# Mutating a minibinder against a YgiT-type zinc finger protein

The target, a YgiT-type zinc finger protein from Pseudomonadota: MESHEQEAAVCSNCGSPKLEWARVRSAFWHQDTLVVVEDIPALVCDKCQERHYDDQTVVALDLMRGEGFPAEGATGELRVPVFAFGHRARPKVES

The starting binder, 74 residues long: RFYRFPIYDFVERYFPERAEEIQELLRKLKRAPDEEEFRRYAEELYDILEEEDNPEAFEIMRRRIILIYRYLFR

Structure prediction before any mutation:
């Protein structure tokens, strides 16, 4: 079992002591809806970019997903292009 | 203490066959109107986790559920 809980002295993934606070964003599928949560405080490894959430943050994320991201709570929307796997064919106009 | 995964992601990683069932219980648990209902859903969840026979993952789940309980009913 990988380390999933720790006191934050070093990165839980690579062991680097260089962890810095940052505000990050995550995307979640909730049923058929893509949801983005912005401005999440995380302790981020400078070397491997692994994110570490404190008690308050991990519970807040857990509670938000448990509530199902009701539309009235949204603070914005993103326009997201969607591609079918393998679709990048050019028009067959060239030789 | 620091955590790599929100509980929903942990469930998909370590209990993939029953992830939807477990995640539905987590939703009910977080929407519980009182401590008694929370405890009832938690016990149901623990029964499922025992069937999965992964005591290390079970302990992580149990600690996270206790943390959520403390935040909901502090």
């Amino acid at each position: 079992m990988e380390s999933h809980e720790q006191e934050a002295a070093v990165c839980s993934n690579c062991g680097s002591p260089k962890l810095e606070w940052a505000r990050v964003r995550s995307a979640f599928w909730h049923q058929d809806t893509l949801v983005v949560v912005e401005d999440i405080p995380a302790l981020v490894c400078d070397k491997c970019q692994e994110r570490h959430y404190d008690d308050q943050t991990v519970v807040a994320l857990d509670l938000m997903r448990g509530e199902g991201f009701p539309a009235e709570g949204a603070t914005g929307e993103l326009r997201v292009p969607v591609f079918a796997f393998g679709h990048r064919a050019r028009p067959k106009v060239e030789s | 203490r620091f955590y790599r995964f929100p509980i929903y992601d942990f469930v998909e990683r370590y209990f993939p066959e029953r992830a939807e069932e477990i995640q539905e219980l987590l939703r009910k648990l977080k929407r519980a109107p009182d401590e008694e209902e929370f405890r009832r859903y938690a016990e149901e969840l623990y029964d499922i986790l025992e069937e999965e026979d992964n005591p290390e993952a079970f302990e992580i789940m149990r600690r996270r559920i206790i943390l959520i309980y403390r935040y909901l009913f502090r």

The target's site includes a helical surface where hydrophobic Val58, Val59 and Leu63 lie among Asp55, Asp62, Arg65, Gly66 and Glu67. Strands contribute Trp21, Leu43, Glu50 and His52, and loops add Ser12, Tyr53 and Asp54.

All structures and outcomes here are computer predictions, not laboratory measurements. Each round mutates the current lead, initially the starting binder, and is compared with it.

## Round 1: Arg13Asn + Arg64Val

Binder Arg13, in helix 1, has no steady target contact. Arg64, in helix 4, rests against target Val58 and forms a salt bridge with Asp62. What happens when both are replaced?

Prediction: The design ranks far worse and is dropped. The model cannot place it confidently on the target. Losing the salt bridge is a plausible cause, though the two mutations are not separated here.

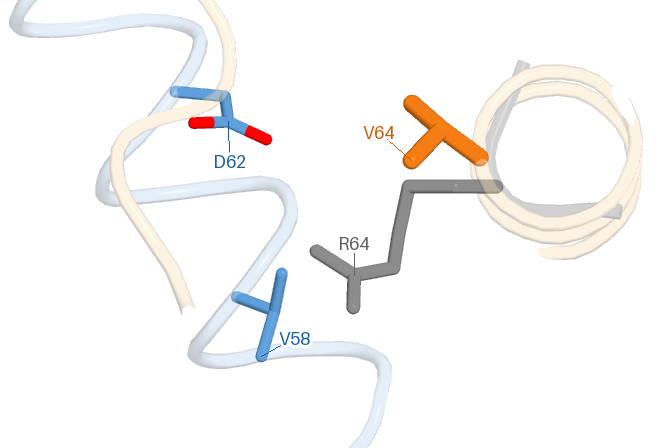
Arg64Val near target Val58 and Asp62, with the old side chain gray, the new one orange and target residues blue. In every panel, a dashed line is a polar contact in that particular model; only those that persist from model to model count as bonds in the text.

## Round 2: Tyr3His + Pro6Gly

In the binder's opening loop, Tyr3 pairs backbones with target Tyr53, hydrogen-bonds to Asp55 and lies against Asp54, Asp55 and Val58. Pro6 touches target Tyr53 and Leu61. How do smaller residues fare?

Prediction: The pair is expected to help, and this design becomes the current lead. His3 keeps both hydrogen bonds and the packing on Asp54 and Val58. Gly6 only grazes Val58 and Asp62, and binder Arg27 leaves target Gly66. The loop may settle more comfortably, but neither mutation can be credited alone.

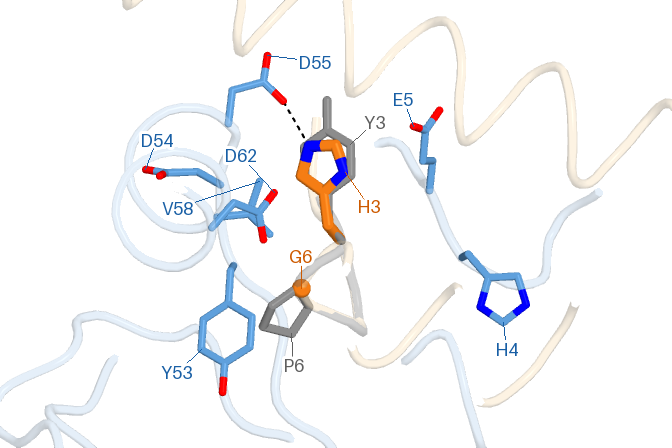
Tyr3His + Pro6Gly, with target Tyr53, Asp54, Asp55, Val58 and Asp62.

## Round 3: Phe10Asp

Binder Phe10, in helix 1, makes no consistent contact with the target. Does a negative charge here matter?

Prediction: The ranking is about the same, so the current lead stays. Asp10 merely brushes target His4, suggesting that this position contributes little to the interface.

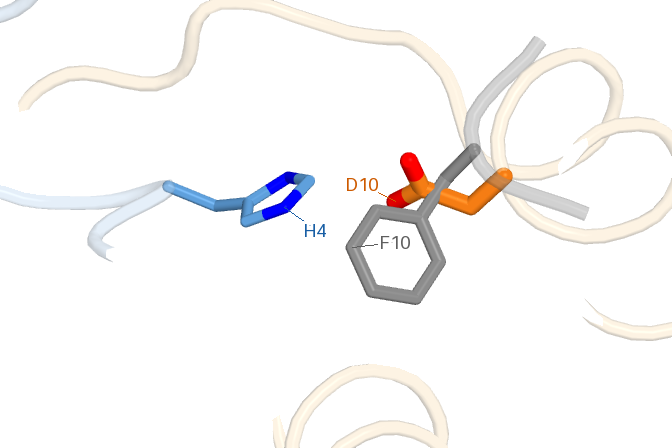
Phe10Asp beside target His4.

## Round 4: Ile68Val

Binder Ile68, in helix 4, sits against target Val59. What does removing one carbon do?

Prediction: This design is less likely to bind, by the model, and is set aside. Val68 hardly reaches Val59 or Leu63, although binder Tyr8 gains contact with target Asp62. Isoleucine's extra length probably makes for closer hydrophobic packing.

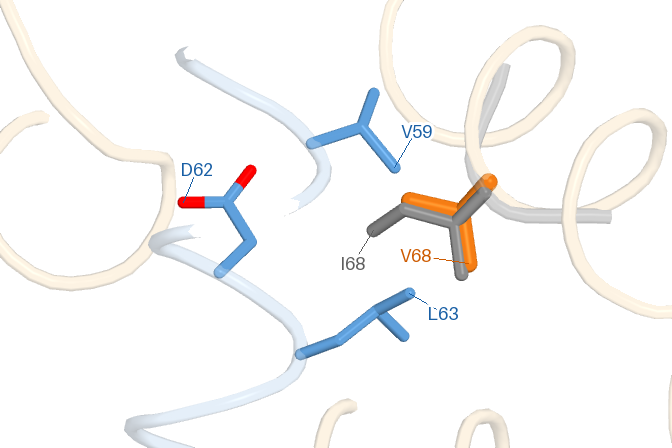
Ile68Val with target Val59, Asp62 and Leu63.

## Round 5: Leu72Val

Near the end of helix 4, binder Leu72 leans on target Leu63. How does a shorter side chain do here?

Prediction: There is no appreciable change, and the current lead remains. Val72 makes only glancing contact with Leu63, while binder Tyr8 picks up target Asp62 and binder Tyr71 picks up target Gln56. These gains may offset the loss, or the original contact may matter little.

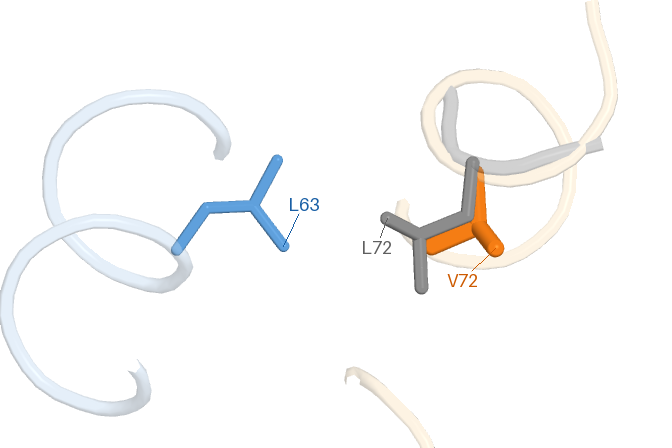
Leu72Val beside target Leu63.

## Round 6: Glu56Tyr + Tyr71Phe

Both binder positions lie in helix 4. Glu56 has no stable target partner, while Tyr71 covers target Val59 and Leu63. What follows from adding a ring at one and removing a hydroxyl at the other?

Prediction: The combination is expected to hurt and is not kept. Tyr56 skims target Glu2 and His4, and Phe71 retains the tyrosine's partners. The contacts do not explain the decline or show which mutation causes it.

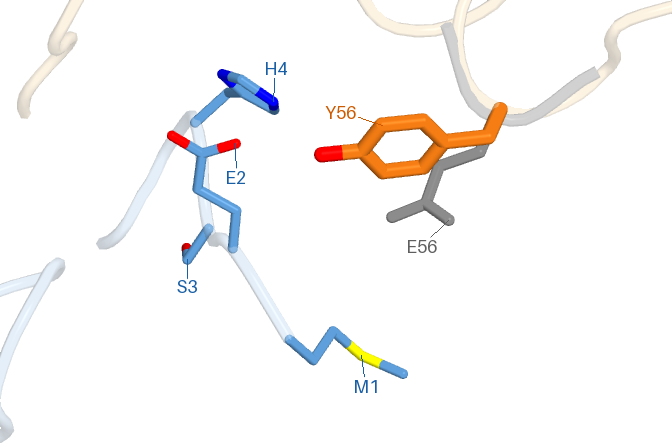
Glu56Tyr near target Met1, Glu2, Ser3 and His4.

## Round 7: Arg64Lys

Binder Arg64 lies against target Val58 and bridges to Asp62. Can another positive residue do the same job?

Prediction: Lysine ranks worse, so arginine stays. Lys64 loses both contacts and just grazes target Glu5. Elsewhere, binder Arg4 gains a salt bridge to target Glu2, and binder Tyr14 touches target Met1. Charge alone seems insufficient: arginine's reach and broad guanidinium group probably suit Asp62 better.

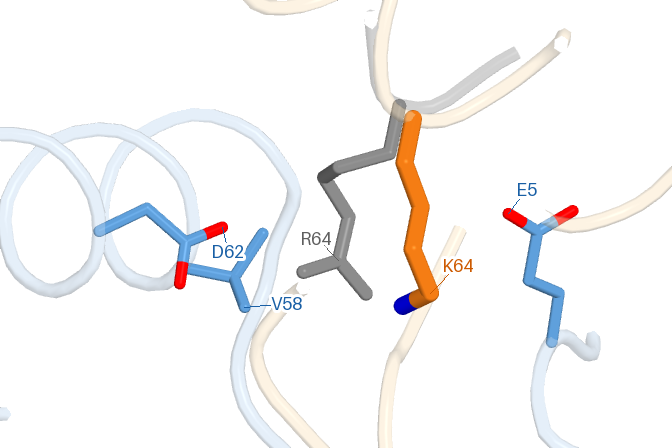
Arg64Lys with target Glu5, Val58 and Asp62.

## Round 8: Ile60Arg

Binder Ile60, in helix 4, has no lasting contact with the target. What is the effect of a long, charged replacement?

Prediction: The mutation is expected to hurt and is discarded. Arg60 finds no steady partner either, and binder Leu72 loses target Leu63. The effect may be indirect, through disturbed packing within the binder.

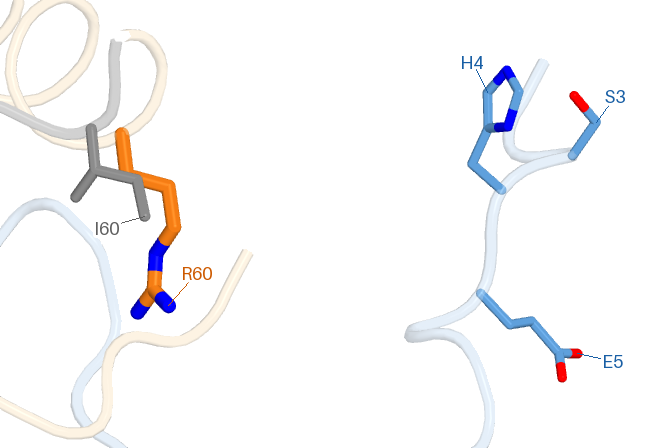
Ile60Arg near target Ser3, His4 and Glu5.

## Round 9: Ile60Leu

The same binder isoleucine, without a steady target contact, now becomes its isomer leucine. How does that compare?

Prediction: The design ranks about level with the current lead, which is retained. Leu60 also lacks a regular target partner. Taken with the arginine result, this suggests that the position prefers a hydrophobic residue without demanding an exact shape.

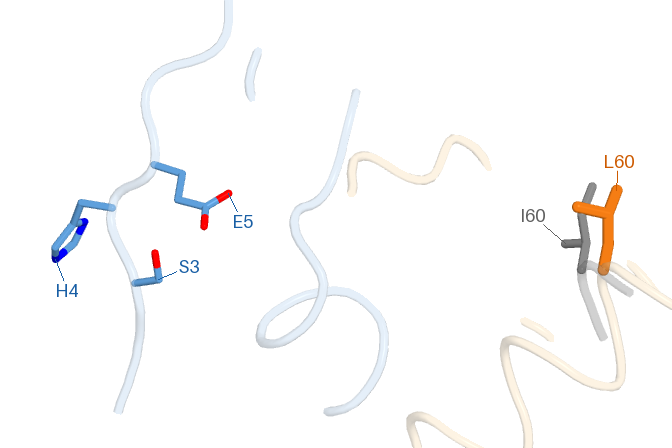
Ile60Leu near target Ser3, His4 and Glu5.

## Round 10: Arg4Lys + Ile68Val

Binder Arg4, in the opening loop, touches target Ser12 and Glu50, with a hydrogen bond to the first and a salt bridge to the second. Binder Ile68 meets target Val59. What if both are shortened?

Prediction: Binding is less likely, by the model, and neither mutation is carried forward. Lys4 still touches Ser12 but trades Glu50 for target Glu2 and pairs backbones with target His4. Val68 scarcely meets Val59, and binder Tyr8 gains target Asp62. Since Ile68Val ranks worse alone, the lysine's own effect is uncertain.

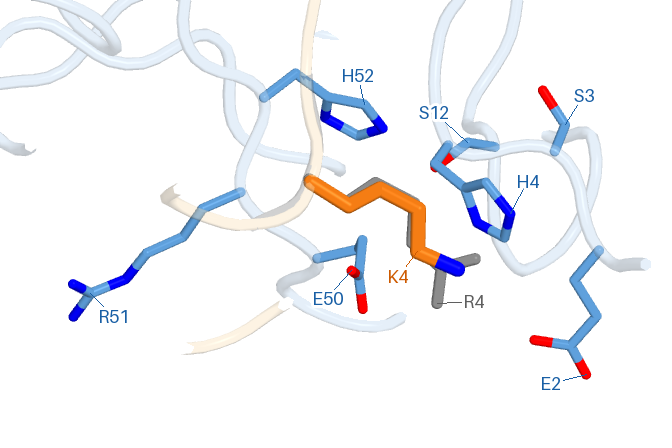
Arg4Lys with target Glu2, His4, Ser12 and Glu50.

## Round 11: Phe2Asn

In the opening loop, binder Phe2 nestles among target Trp21, Leu43, His52, Tyr53 and Asp54. How does a small polar residue fare there?

Prediction: It ranks worse, and phenylalanine is kept. Asn2 touches only target Ala8 and His52. Binder His3 gains packing on Tyr53, but Arg4 loses its hydrogen bond to target Ser12. An amide probably cannot cover this largely aromatic and hydrophobic patch as a ring does.

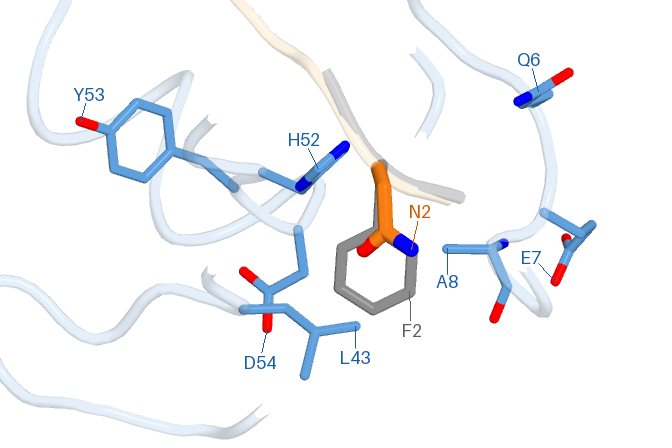
Phe2Asn with target Ala8, Leu43, His52, Tyr53 and Asp54.

## Round 12: Arg64Ile

Binder Arg64 contacts both hydrophobic Val58 and acidic Asp62 on the target. What does a purely hydrophobic side chain do in its place?

Prediction: The design is much less likely to bind, by the model, and is dropped. No reliable bound arrangement emerges. Isoleucine, like valine, cannot form the salt bridge, and lysine does not make it, so all three variants point to the Asp62 pairing as an anchor.

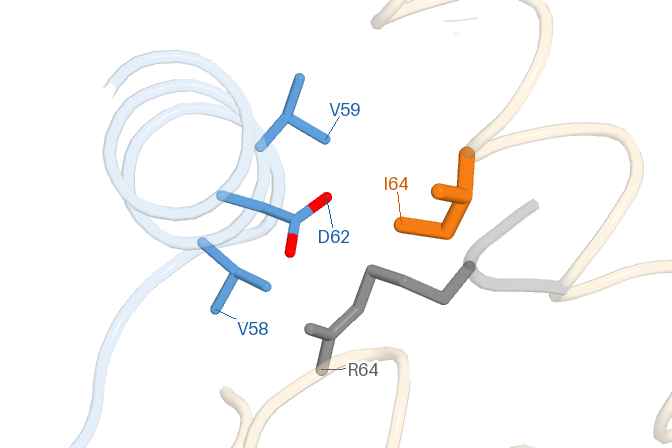
Arg64Ile with target Val58, Val59 and Asp62.

## Round 13: Tyr8Gln + Lys30Arg

Binder Tyr8, in helix 1, lies against target Arg65, and Lys30, in helix 2, against target Leu63. How do glutamine and arginine compare?

Prediction: Together they are expected to hurt greatly, so the current lead stands. Gln8 hardly touches Arg65, while Arg30 keeps Leu63 and bridges to target Asp62. The binder shifts: its Ile7 gains Val58 but loses a backbone hydrogen bond to Asp62, Arg64 loses its salt bridge, and Leu72 leaves Leu63. Arg30 may compete for Asp62, though losing the tyrosine ring could also be responsible.

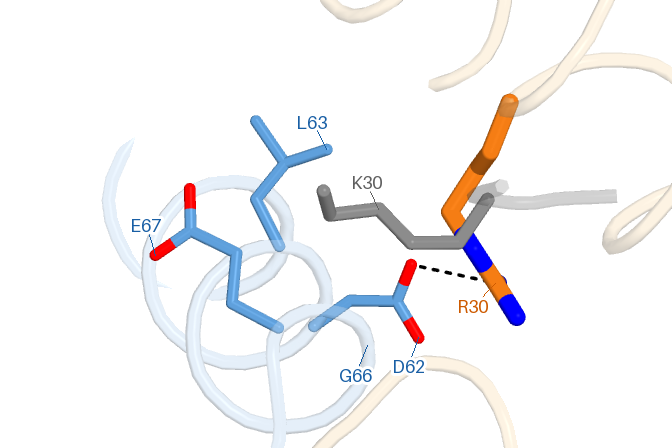
Lys30Arg with target Asp62, Leu63, Gly66 and Glu67.

## Round 14: Tyr71Ala

Binder Tyr71, in helix 4, packs against target Val59 and Leu63. What happens when it is cut back to a methyl group?

Prediction: Alanine ranks better, making this design the current lead. Ala71 only brushes those residues, so added contact is not the explanation. Less bulk may let the helix sit more easily, and alanine itself favors helices.

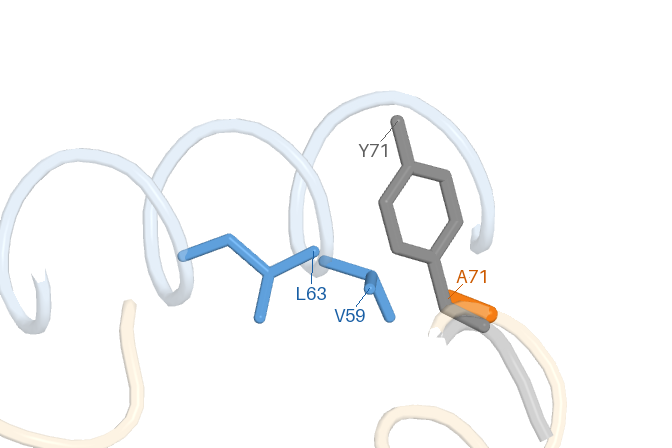
Tyr71Ala with target Val59 and Leu63.

## Round 15: Arg1Leu

Arg1, at the binder's amino terminus, lightly touches target Tyr53, Asp54 and Asp55. Does a hydrophobic residue change anything?

Prediction: Leucine is expected to hurt and is not adopted. It grazes the same residues plus target Glu7. These surroundings are acidic, so arginine may offer a useful attraction even without a steady salt bridge.

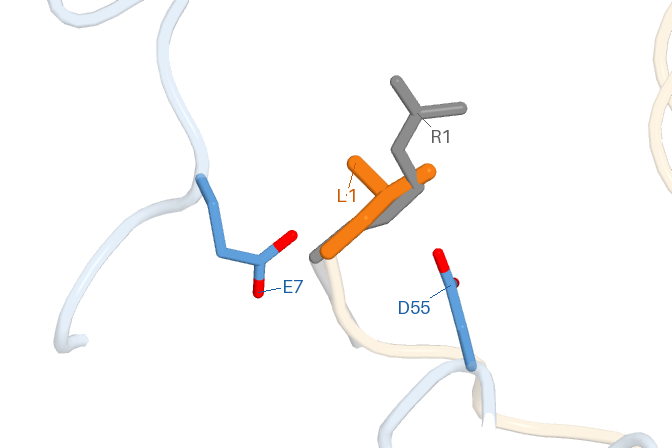
Arg1Leu with target Glu7 and Asp55.

## Round 16: Ala71Ile

Binder Ala71 sits just within reach of target Val59 and Leu63. How does a larger, branched side chain perform?

Prediction: The design ranks worse, and alanine stays. Ile71 packs against target Gln56 and Val59, and binder Ile68 gains packing on Val59. Binder Lys30 moves from target Glu67 to Asp62, hydrogen-bonding to its backbone. As with tyrosine, more contact accompanies a poorer ranking than alanine's, suggesting that bulk is unwelcome here.

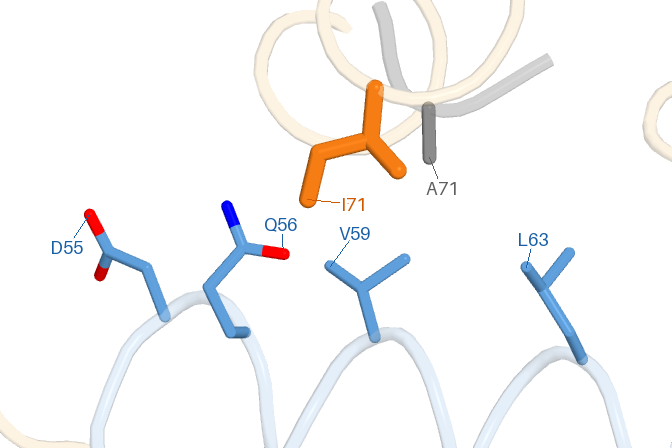
Ala71Ile with target Asp55, Gln56, Val59 and Leu63.

## Round 17: Leu67Trp

Binder Leu67, in helix 4, rests on target Asp55 and Val59. What does a large aromatic side chain do here?

Prediction: Tryptophan ranks far worse and is discarded. The model finds no convincing placement for the binder. The indole ring is probably too large for the space that leucine fills.

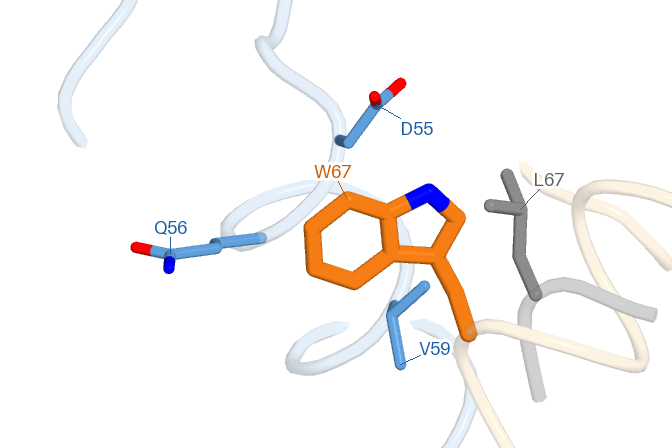
Leu67Trp with target Asp55, Gln56 and Val59.

## Round 18: Lys30Ile

Binder Lys30, in helix 2, now lies along target Leu63, Gly66 and Glu67. What is the effect of an uncharged, branched replacement?

Prediction: This design is more likely to bind, by the model, and becomes the current lead. Ile30 keeps Leu63 and Gly66, while binder Arg31 gains a hydrogen bond to the backbone of Gly66. The lysine has no salt bridge to lose, and a hydrophobic side chain plausibly suits Leu63 better.

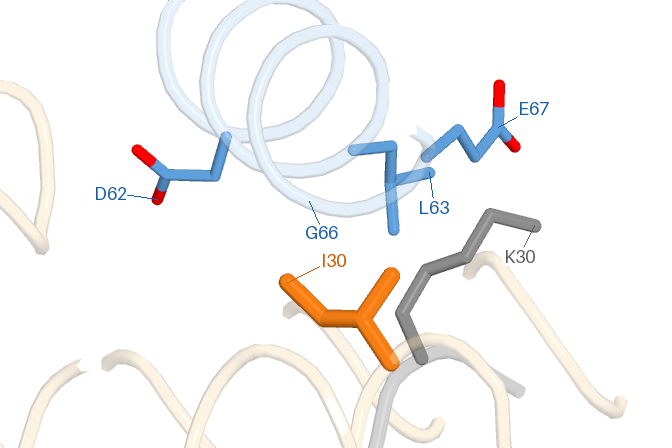
Lys30Ile with target Asp62, Leu63, Gly66 and Glu67.

## The resulting design

The best design overall carries Tyr3His + Pro6Gly + Lys30Ile + Tyr71Ala. It ranks far better than the starting binder, with a confidently predicted interface.

Its sequence: RFHRFGIYDFVERYFPERAEEIQELLRKLIRAPDEEEFRRYAEELYDILEEEDNPEAFEIMRRRIILIYRALFR

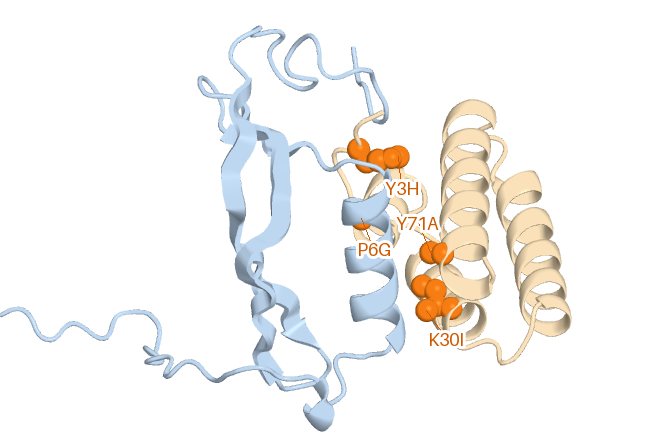
The whole final complex, with the target pale blue, the binder pale orange and side chains that differ from the start as orange spheres.

## What this target wants from a binder

The predictions favor arginine at binder position 64, bridging to target Asp62. Along the target's helical surface, they favor medium-sized hydrophobic residues: binder Leu67 and Ile68 against Val59, and Ile30 against Leu63. Position 71 does best with alanine, while position 72 accepts leucine or valine.

In the opening loop, they favor binder Phe2 against target Trp21 and Leu43, and Arg1 near the acidic residues. His3 and Gly6 are supported only as a pair. The modelled interface also includes salt bridges from binder Arg4 to target Glu50 and binder Asp9 to target Arg65, Ile7's backbone bond to Asp62, and Tyr8 against Arg65, though none is tested alone.

The predictions argue against replacing Arg64, even with lysine, and against bulk at binder positions 67 or 71, shortening Ile68, asparagine at position 2 or arginine at position 60. Extra contacts alone do not make a design rank better.